# Reviewing an antibody interface on a Patescibacteria HEPN domain protein

A glutamate stands out at this site, placing a negative charge beside a largely nonpolar helical surface with an adjoining loop. The target is a HEPN domain-containing protein from the Patescibacteria group, possibly a single domain of it, and the binder is an antibody Fv. All structures and binding effects here are computed, and none comes from experiment.

Target sequence: MPYKDKSADWLFFAESDLKTAKAAFKEKIYHIVCFHCHQTMEKSFKAVLARHQRQIPKIHFLAVLFASIVPLEKPKLPEEEVLFMDRFYFPTRYPDTLPGSLPEGLPDKADAAKALEIAEKTLALIKNLLAKKKL

Starting Fv: VH: EVQLVESGGGLVQPGGSLRLSCAASGFTVNDYFIHWVRQAPGKGLEWVASIYALNRVTYYADSVKGRFTISADTSKNTAYLQMNSLRAEDTAVYYCARFIYYPQGIRFDYWGQGTLVTVSS VL: DIQMTQSPSSLSASVGDRVTITCRASQSISNFLAWYQQKPGKAPKLLIYSASTLASGVPSRFSGSRSGTDFTLTISSLQPEDFATYYCQQLSITGRATFGQGTKVEIK

Computed backbone of the complex, before any changes:
Amino acid sequence: MPYKDKSADWLFFAESDLKTAKAAFKEKIYHIVCFHCHQTMEKSFKAVLARHQRQIPKIHFLAVLFASIVPLEKPKLPEEEVLFMDRFYFPTRYPDTLPGSLPEGLPDKADAAKALEIAEKTLALIKNLLAKKKL
Amino acid sequence: EVQLVESGGGLVQPGGSLRLSCAASGFTVNDYFIHWVRQAPGKGLEWVASIYALNRVTYYADSVKGRFTISADTSKNTAYLQMNSLRAEDTAVYYCARFIYYPQGIRFDYWGQGTLVTVSS
Amino acid sequence: DIQMTQSPSSLSASVGDRVTITCRASQSISNFLAWYQQKPGKAPKLLIYSASTLASGVPSRFSGSRSGTDFTLTISSLQPEDFATYYCQQLSITGRATFGQGTKVEIK
Repeated sequence: MPYKDKSADWLFFAESDLKTAKAAFKEKIYHIVCFHCHQTMEKSFKAVLARHQRQIPKIHFLAVLFASIVPLEKPKLPEEEVLFMDRFYFPTRYPDTLPGSLPEGLPDKADAAKALEIAEKTLALIKNLLAKKKL
Repeated sequence: EVQLVESGGGLVQPGGSLRLSCAASGFTVNDYFIHWVRQAPGKGLEWVASIYALNRVTYYADSVKGRFTISADTSKNTAYLQMNSLRAEDTAVYYCARFIYYPQGIRFDYWGQGTLVTVSS
Repeated sequence: DIQMTQSPSSLSASVGDRVTITCRASQSISNFLAWYQQKPGKAPKLLIYSASTLASGVPSRFSGSRSGTDFTLTISSLQPEDFATYYCQQLSITGRATFGQGTKVEIK
């Protein structure tokens, strides 16, 4: 089978997550906003790995994915924003853990607004980087 | 439990080469950045290099760039530091350390005991 | 590159003293700073990460704080096992790191 570039699939799913986050923001469900913003960033980074035919890490914290893509595309994205977003996704083995929650409780409107800003910027940045012809 | 064991240090002449090993146990080296940090006698700690083996992502300090190569063999769960064109200022105890990331913070949580490299005529 | 300026280079103190060590970053590093303790012939041991979070198993007499680009390690009541060299470290999530020059804490 010829090799397929799956980066477009990852970007499609990232865009779906961003749309979901915006809808949740309108409904004031801020932990759901933060979760889908995290997923937007995660899938954006995975699109870069897919374009460059790299393995997706089993441990896929945003920081690990970001460190893996920096030498490939050098995205202009501050480390602080990656770390901020990484706070919103916890693997859960507990029924009382909610997607997008924080150890100290649920994120507020300010957290959600910041997460949306970062997610939207990240997706736009990655789409532009991958729209150019690359090896 | 989690352990890192360095080996391969010794005495070498200037211009010579050595290969250091960092054997990991209690975790999969593929899942973490592994770092080399050195300490010259009576001096402070100096970061040298790092690798994320899964994607072969590497970083080097300017003082060693072009002379040292970090690598990993995931089947042996071991990271390596190939040191070429050694100089007297490379004399140090070389530690390997595991870089740990959680959303709550980043750190070197486990260190090996070190291996001594002496570069001397 | 980020420079980490650690002070003092050494200090003498007695058991029970309050000890303060300072580390200054040449630019903003947020809270991406760790403190390590090192005894002669041993590997460094993590004390504090994220500027103020105590590592597992570290006694509560150790604390860390941040004010802008200035970071402080405090030992509230020095114990005999605390005589060692202390290092601050700046960390990047991409694996680069910079250490302070170290502070040797000696018995008076």

Numbering runs sequentially along each chain. Antibody residues carry a VH or VL label, and unlabelled residues belong to the target.

In the starting model, CDR-H2 spans the target loop around Pro57 and the helix bearing Val64 and Ser68. VH Tyr101 in CDR-H3 reaches Phe61, Ala63, Leu83 and Asp86, while CDR-L3 meets the glutamate, Glu79, and its nonpolar neighbours. Each step modifies the incumbent, the best design so far, and is judged against it.

## Step 1: VH L54V + VL S92P

VH L54V + VL S92P comes out behind in the prediction and is dropped. In the incumbent, VH Leu54 rests against Gln55 and Pro57, and VL Ser92 hydrogen-bonds to Glu79. Valine has less reach and proline cannot donate that bond. Either could matter, but the variant's placement is too uncertain to tell.

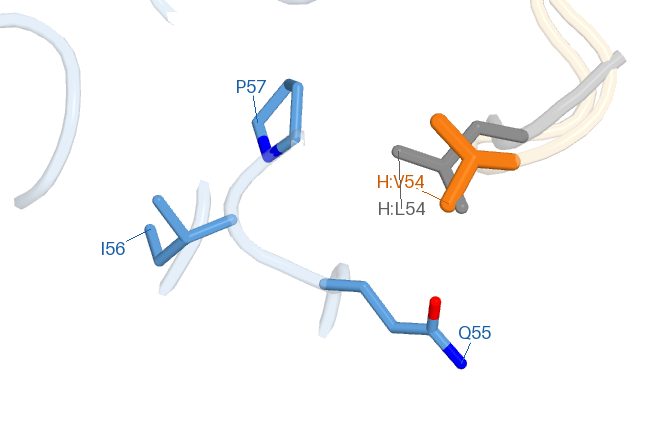
VH L54V near Gln55, Ile56 and Pro57, with the old side chain gray, the new one orange and target residues blue. In every panel, a dashed line is a polar contact in that particular model; the text follows the consensus of the predictions, so the two can differ.

## Step 2: VH L54Y + VH R56D

With VH L54Y + VH R56D, predicted affinity rises, and this becomes the incumbent. VH Tyr54 meets Gln55 and Pro57 as leucine did, perhaps covering the proline better with its flat ring. VH position 56 makes no lasting contact before or after, though an acid may suit the basic loop nearby. The two contributions cannot be separated.

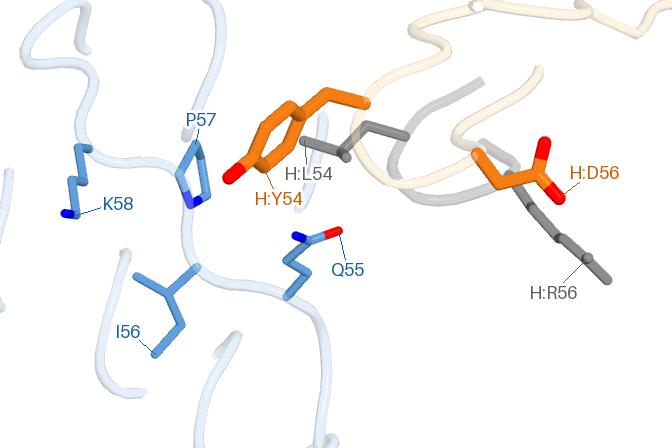
VH L54Y and VH R56D beside the target loop from Gln55 to Lys58.

## Step 3: VH Y54L + VL S92G

VH Y54L + VL S92G is predicted to be harmful, so the incumbent stays. Leucine still touches Gln55 and Pro57, but VL Gly92 only grazes Glu79, lacking the hydroxyl that bonded to it. The hydrogen bond from VH Asn55 to Ser68 and the contact of VH Tyr59 with Pro71 also disappear, suggesting wider loosening.

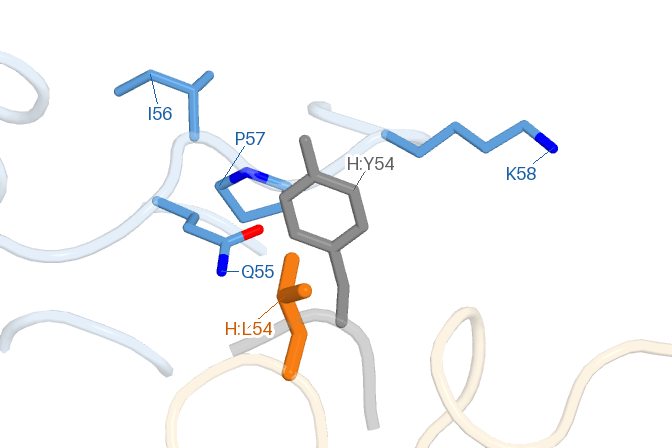
VH Y54L with Gln55, Ile56, Pro57 and Lys58.

## Step 4: VH P103E + VL I93Y

Predicted affinity is far lower for VH P103E + VL I93Y, which is discarded. VH Pro103 lies against Phe90, while VL Ile93 nestles among Ala63, Phe66, Glu79, Val82 and Leu83 and makes a backbone hydrogen bond to Glu79. No reliable complex emerges. Tyrosine may overfill that pocket, and glutamate replaces a rigid nonpolar residue with a flexible charged one.

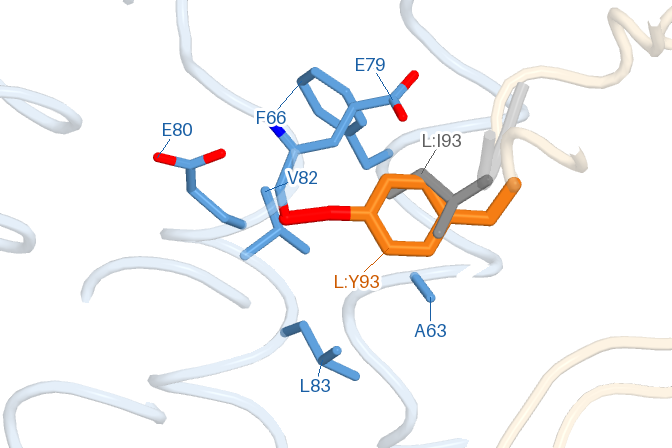
VL I93Y among Ala63, Phe66, Glu79, Val82 and Leu83.

## Step 5: VH Y52N + VH N55S

VH Y52N + VH N55S comes out far behind in the prediction and is set aside. The substitutions remove the VH Tyr52 ring from Val64 and shorten the side chain bonded to Ser68. The new arrangement is unresolved, but small polar residues would plausibly cover this surface poorly.

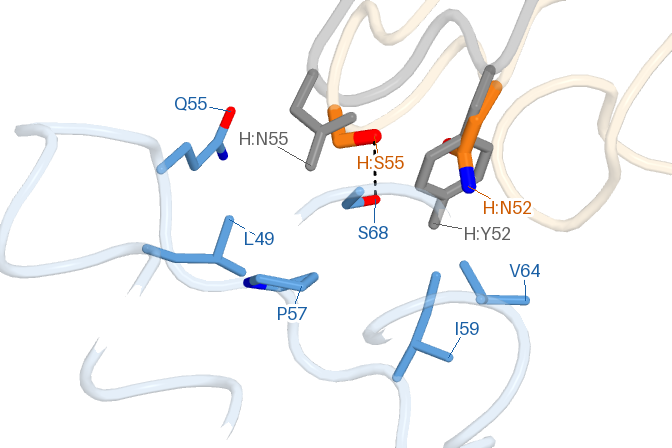
VH Y52N and VH N55S near Gln55, Pro57, Val64 and Ser68.

## Step 6: VH N55V + VL I93L

VH N55V + VL I93L is predicted to be helpful and is carried forward. VH Val55 gives up the hydrogen bond to Ser68, instead fitting against Arg54, Pro57 and Ser68, with a backbone hydrogen bond to Arg54. VL Leu93 keeps the pocket partners and backbone bond that isoleucine had. The contacts hint that valine's nonpolar fit matters, although leucine could also sit more comfortably.

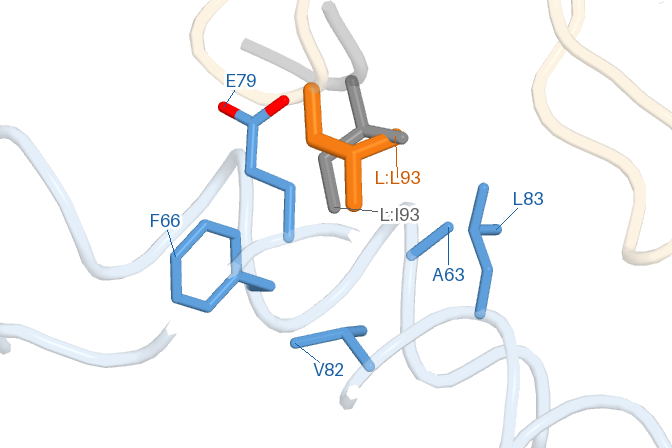
VL I93L with Ala63, Phe66, Glu79, Val82 and Leu83.

## Step 7: VH F33Y + VH V55S

Predicted affinity falls sharply with VH F33Y + VH V55S, and neither is kept. Tyrosine adds a hydroxyl to the CDR-H1 ring touching Ala67, where it may lack room or a partner. Serine removes the methyl groups available to Arg54, Pro57 and Ser68. Without a dependable model of the variant, both explanations remain tentative.

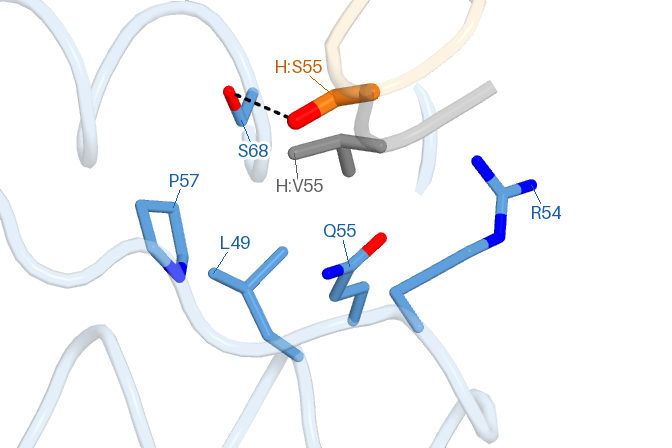
VH V55S near Arg54, Pro57 and Ser68.

## Step 8: VH Y54L + VH Y101G

The prediction puts VH Y54L + VH Y101G behind the incumbent. Leucine preserves contact with Gln55 and Pro57 but loses the hydrogen bond VH Tyr54 now makes to Gln55. VH Tyr101 by now lies on Ala63 and Val64, which glycine leaves uncovered. A new contact between VH Pro103 and Phe90 apparently does not compensate.

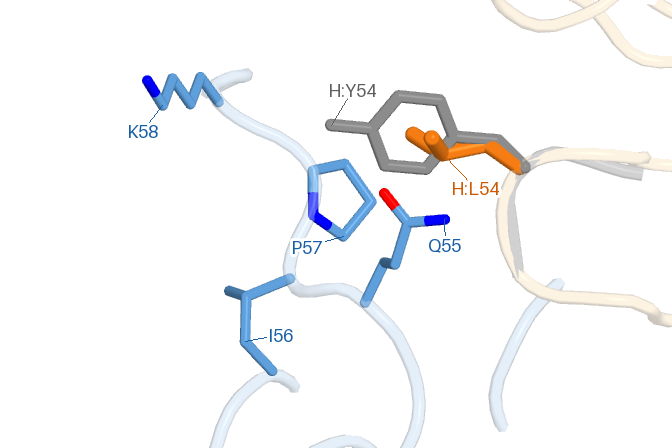
VH Y54L against the loop containing Gln55 and Pro57.

## Step 9: VH Y54W + VL L93Q

For VH Y54W + VL L93Q, predicted affinity is much lower, and the incumbent remains. Tryptophan changes the size and hydrogen-bonding geometry of the ring beside Gln55 and Pro57. Glutamine brings a polar amide to the pocket lined by Phe66, Val82 and Leu83, where shedding water would probably be costly. The variant cannot be positioned reliably.

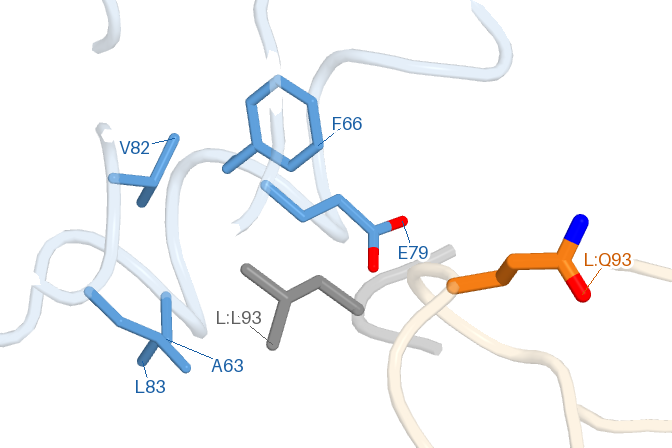
VL L93Q, overlaid on the incumbent's pose, among Phe66, Glu79, Val82 and Leu83.

## Step 10: VH V57I + VH Y59G

VH V57I + VH Y59G is predicted to be very harmful and goes no further. VH Ile57 retains Ser68 and Pro71 and extends to Leu72. Glycine, however, forfeits both the contact of VH Tyr59 with Pro71 and its hydrogen bond to the Ala67 backbone. VL Ser92 also loses its bond to Glu79. The missing ring is the likelier cause, though isoleucine is not tested alone.

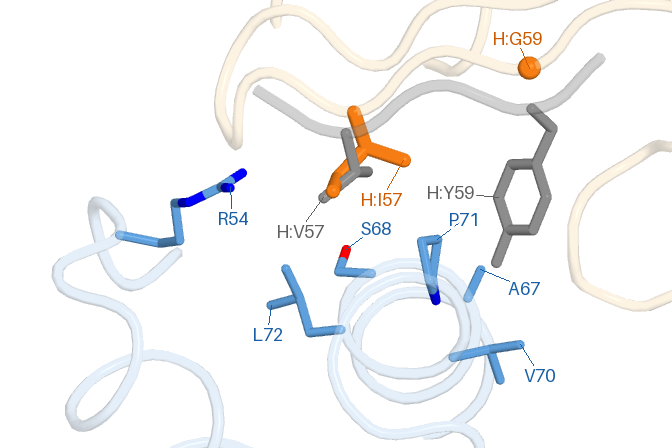
VH V57I and VH Y59G near Ala67, Ser68, Pro71 and Leu72.

## Step 11: VH Y101F + VL S92Y

Combining VH Y101F + VL S92Y leaves the design far behind in the prediction, with no trustworthy placement. Phenylalanine should still suit Ala63 and Val64. Suspicion therefore leans toward VL Tyr92, whose rigid ring may be unable to present its hydroxyl to Glu79 as serine does. The pair is dropped.

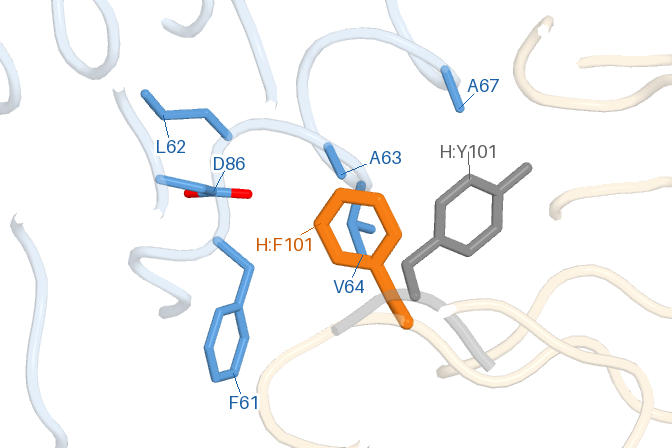
VH Y101F, superimposed on the incumbent's pose, near Phe61, Ala63, Val64 and Asp86.

## Step 12: VH Y52W + VL T94H

Predicted affinity drops steeply with VH Y52W + VL T94H, so both are abandoned. In the incumbent, VH Tyr52 fits against Pro57 and Val64, and VL Thr94 touches Val70. Both replacements are bulkier and could crowd the interface, but the model is too uncertain to locate a clash.

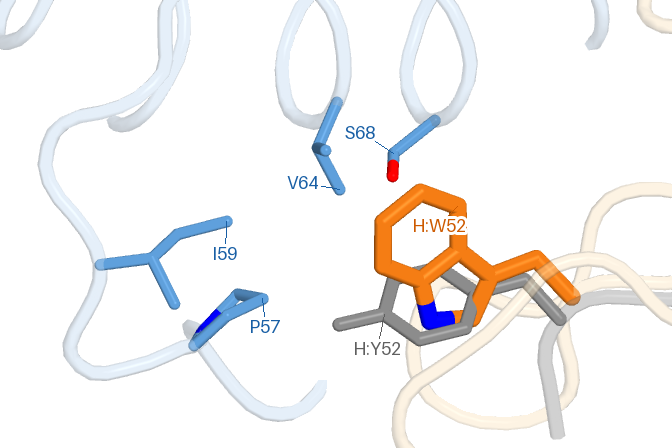
VH Y52W, placed on the incumbent's pose, beside Pro57, Ile59, Val64 and Ser68.

## Step 13: VH V57P + VL F32V

VH V57P + VL F32V yields lower predicted affinity and is not retained. VH Pro57 keeps Pro71 but loses Ser68. In CDR-L1, VL Phe32 covers Glu79 and Leu83, whereas valine only brushes Leu83. Reduced coverage at both positions offers a reasonable explanation.

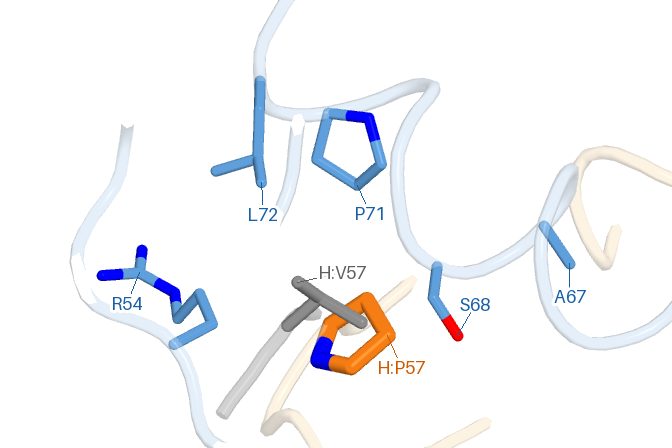
VH V57P near Ser68, Pro71 and Leu72.

## Step 14: VH F33Y + VL F32E

VH F33Y + VL F32E is predicted to be strongly harmful, leaving the incumbent in place. The extra hydroxyl again comes near Ala67, while glutamate replaces the ring over Glu79 and Leu83. Repulsion from Glu79 is plausible, although no firm binding geometry is found. VH F33Y has now accompanied large predicted losses with different partners, which casts suspicion on it too.

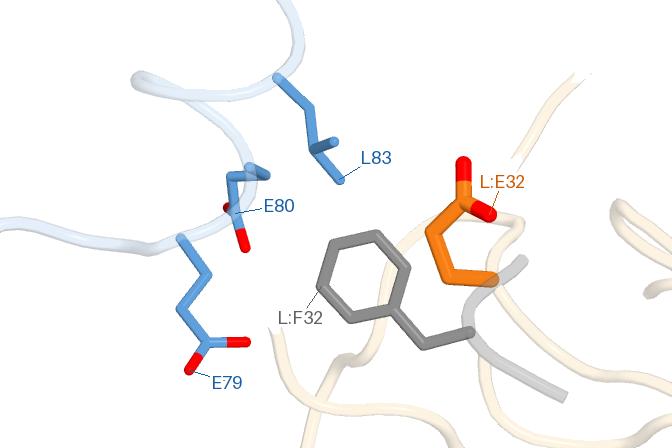
VL F32E beside Glu79, Glu80 and Leu83.

## Step 15: VH Y59W + VH Y101L

VH Y59W + VH Y101L is predicted to be harmless but offers no clear gain, so the incumbent stays. VH Trp59 maintains contact with Pro71 without the bond to Ala67. VH Leu101 still covers Ala63 and Val64, and VH Tyr102 gains contact with Phe61. Nonpolar bulk may matter more here than either tyrosine hydroxyl, although opposing effects could cancel.

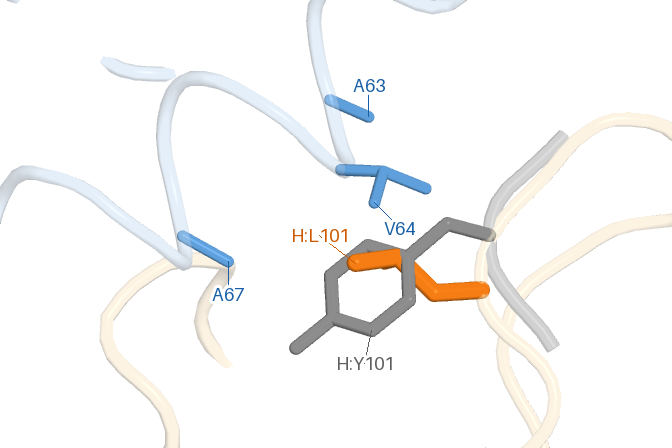
VH Y101L with Ala63, Val64 and Ala67.

## Step 16: VH Y52K + VL T94S

With VH Y52K + VL T94S, the design falls far behind in the prediction and is discarded. Lysine substitutes a charged, flexible chain for the ring against Pro57 and Val64, and serine removes a methyl group near Val70. As with the earlier replacements of VH Tyr52, no convincing complex forms, suggesting that tyrosine's particular shape matters.

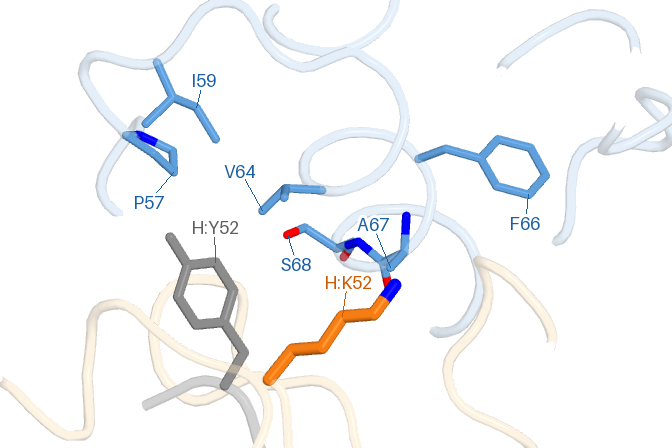
VH Y52K, overlaid on the incumbent's pose, near Pro57, Ile59, Val64 and Ser68.

## Step 17: VH Q104G + VL S92R

VH Q104G + VL S92R comes out ahead in the prediction and becomes the incumbent. VL Arg92 lies along Glu79 and forms a salt bridge in place of serine's hydrogen bond. VH position 104 has no persistent target contact either way, but glycine may let CDR-H3 adjust. VH Pro103 leaves Phe61, while VH Tyr102 gains contact with Phe61 and Asp86 and hydrogen-bonds to the latter. Either change could contribute.

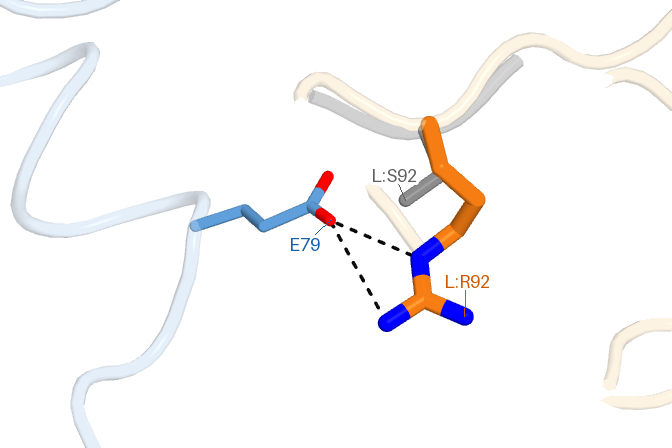
VL S92R beside Glu79.

## The final design

The best design comes from step 17 and carries VH L54Y + N55V + R56D + Q104G and VL S92R + I93L. Its predicted affinity is far higher than that of the starting Fv, with moderate confidence in the modelled interface.

Final Fv: VH: EVQLVESGGGLVQPGGSLRLSCAASGFTVNDYFIHWVRQAPGKGLEWVASIYAYVDVTYYADSVKGRFTISADTSKNTAYLQMNSLRAEDTAVYYCARFIYYPGGIRFDYWGQGTLVTVSS VL: DIQMTQSPSSLSASVGDRVTITCRASQSISNFLAWYQQKPGKAPKLLIYSASTLASGVPSRFSGSRSGTDFTLTISSLQPEDFATYYCQQLRLTGRATFGQGTKVEIK

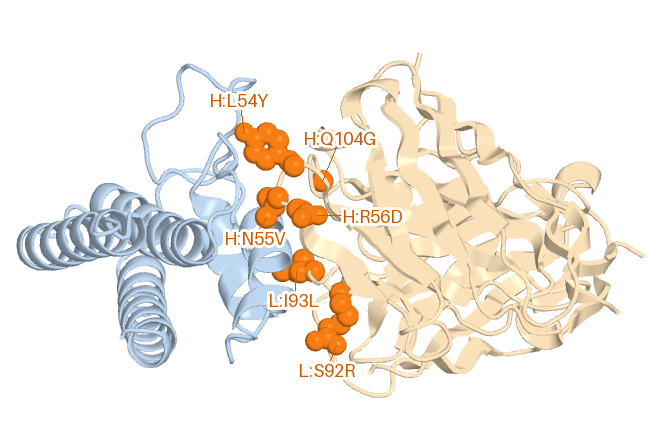
The final complex, with the target pale blue, the Fv pale orange and side chains that differ from the start as orange spheres.

## What this target wants

The predictions favor nonpolar coverage with a few well-placed polar partners, though paired substitutions leave individual preferences inferred. On the light chain, they favor aliphatic VL Leu93 in the pocket of Ala63, Phe66, Val82 and Leu83, and positive VL Arg92 against Glu79. VL Phe32 covers Leu83, and compact VL Thr94 meets Val70.

On the heavy chain, the favored arrangement surrounds Pro57 with aromatic VH Tyr52 and VH Tyr54 and small, nonpolar VH Val55. Backbone hydrogen bonds from VH positions 54 to 56 engage Gln55 and Arg54. VH Phe33 covers Ala67, while VH Val57 and an aromatic at VH position 59 cover Pro71. Tyrosine or leucine at VH position 101 suits Ala63 and Val64, and VH Tyr102 serves Phe61 and Asp86.

The predictions discourage replacing VH Tyr52, adding a hydroxyl to VH Phe33, or cutting contacting side chains back to glycine. They also argue against tyrosine or glutamine at VL position 93, proline or tyrosine at VL position 92, and an acid facing Glu79.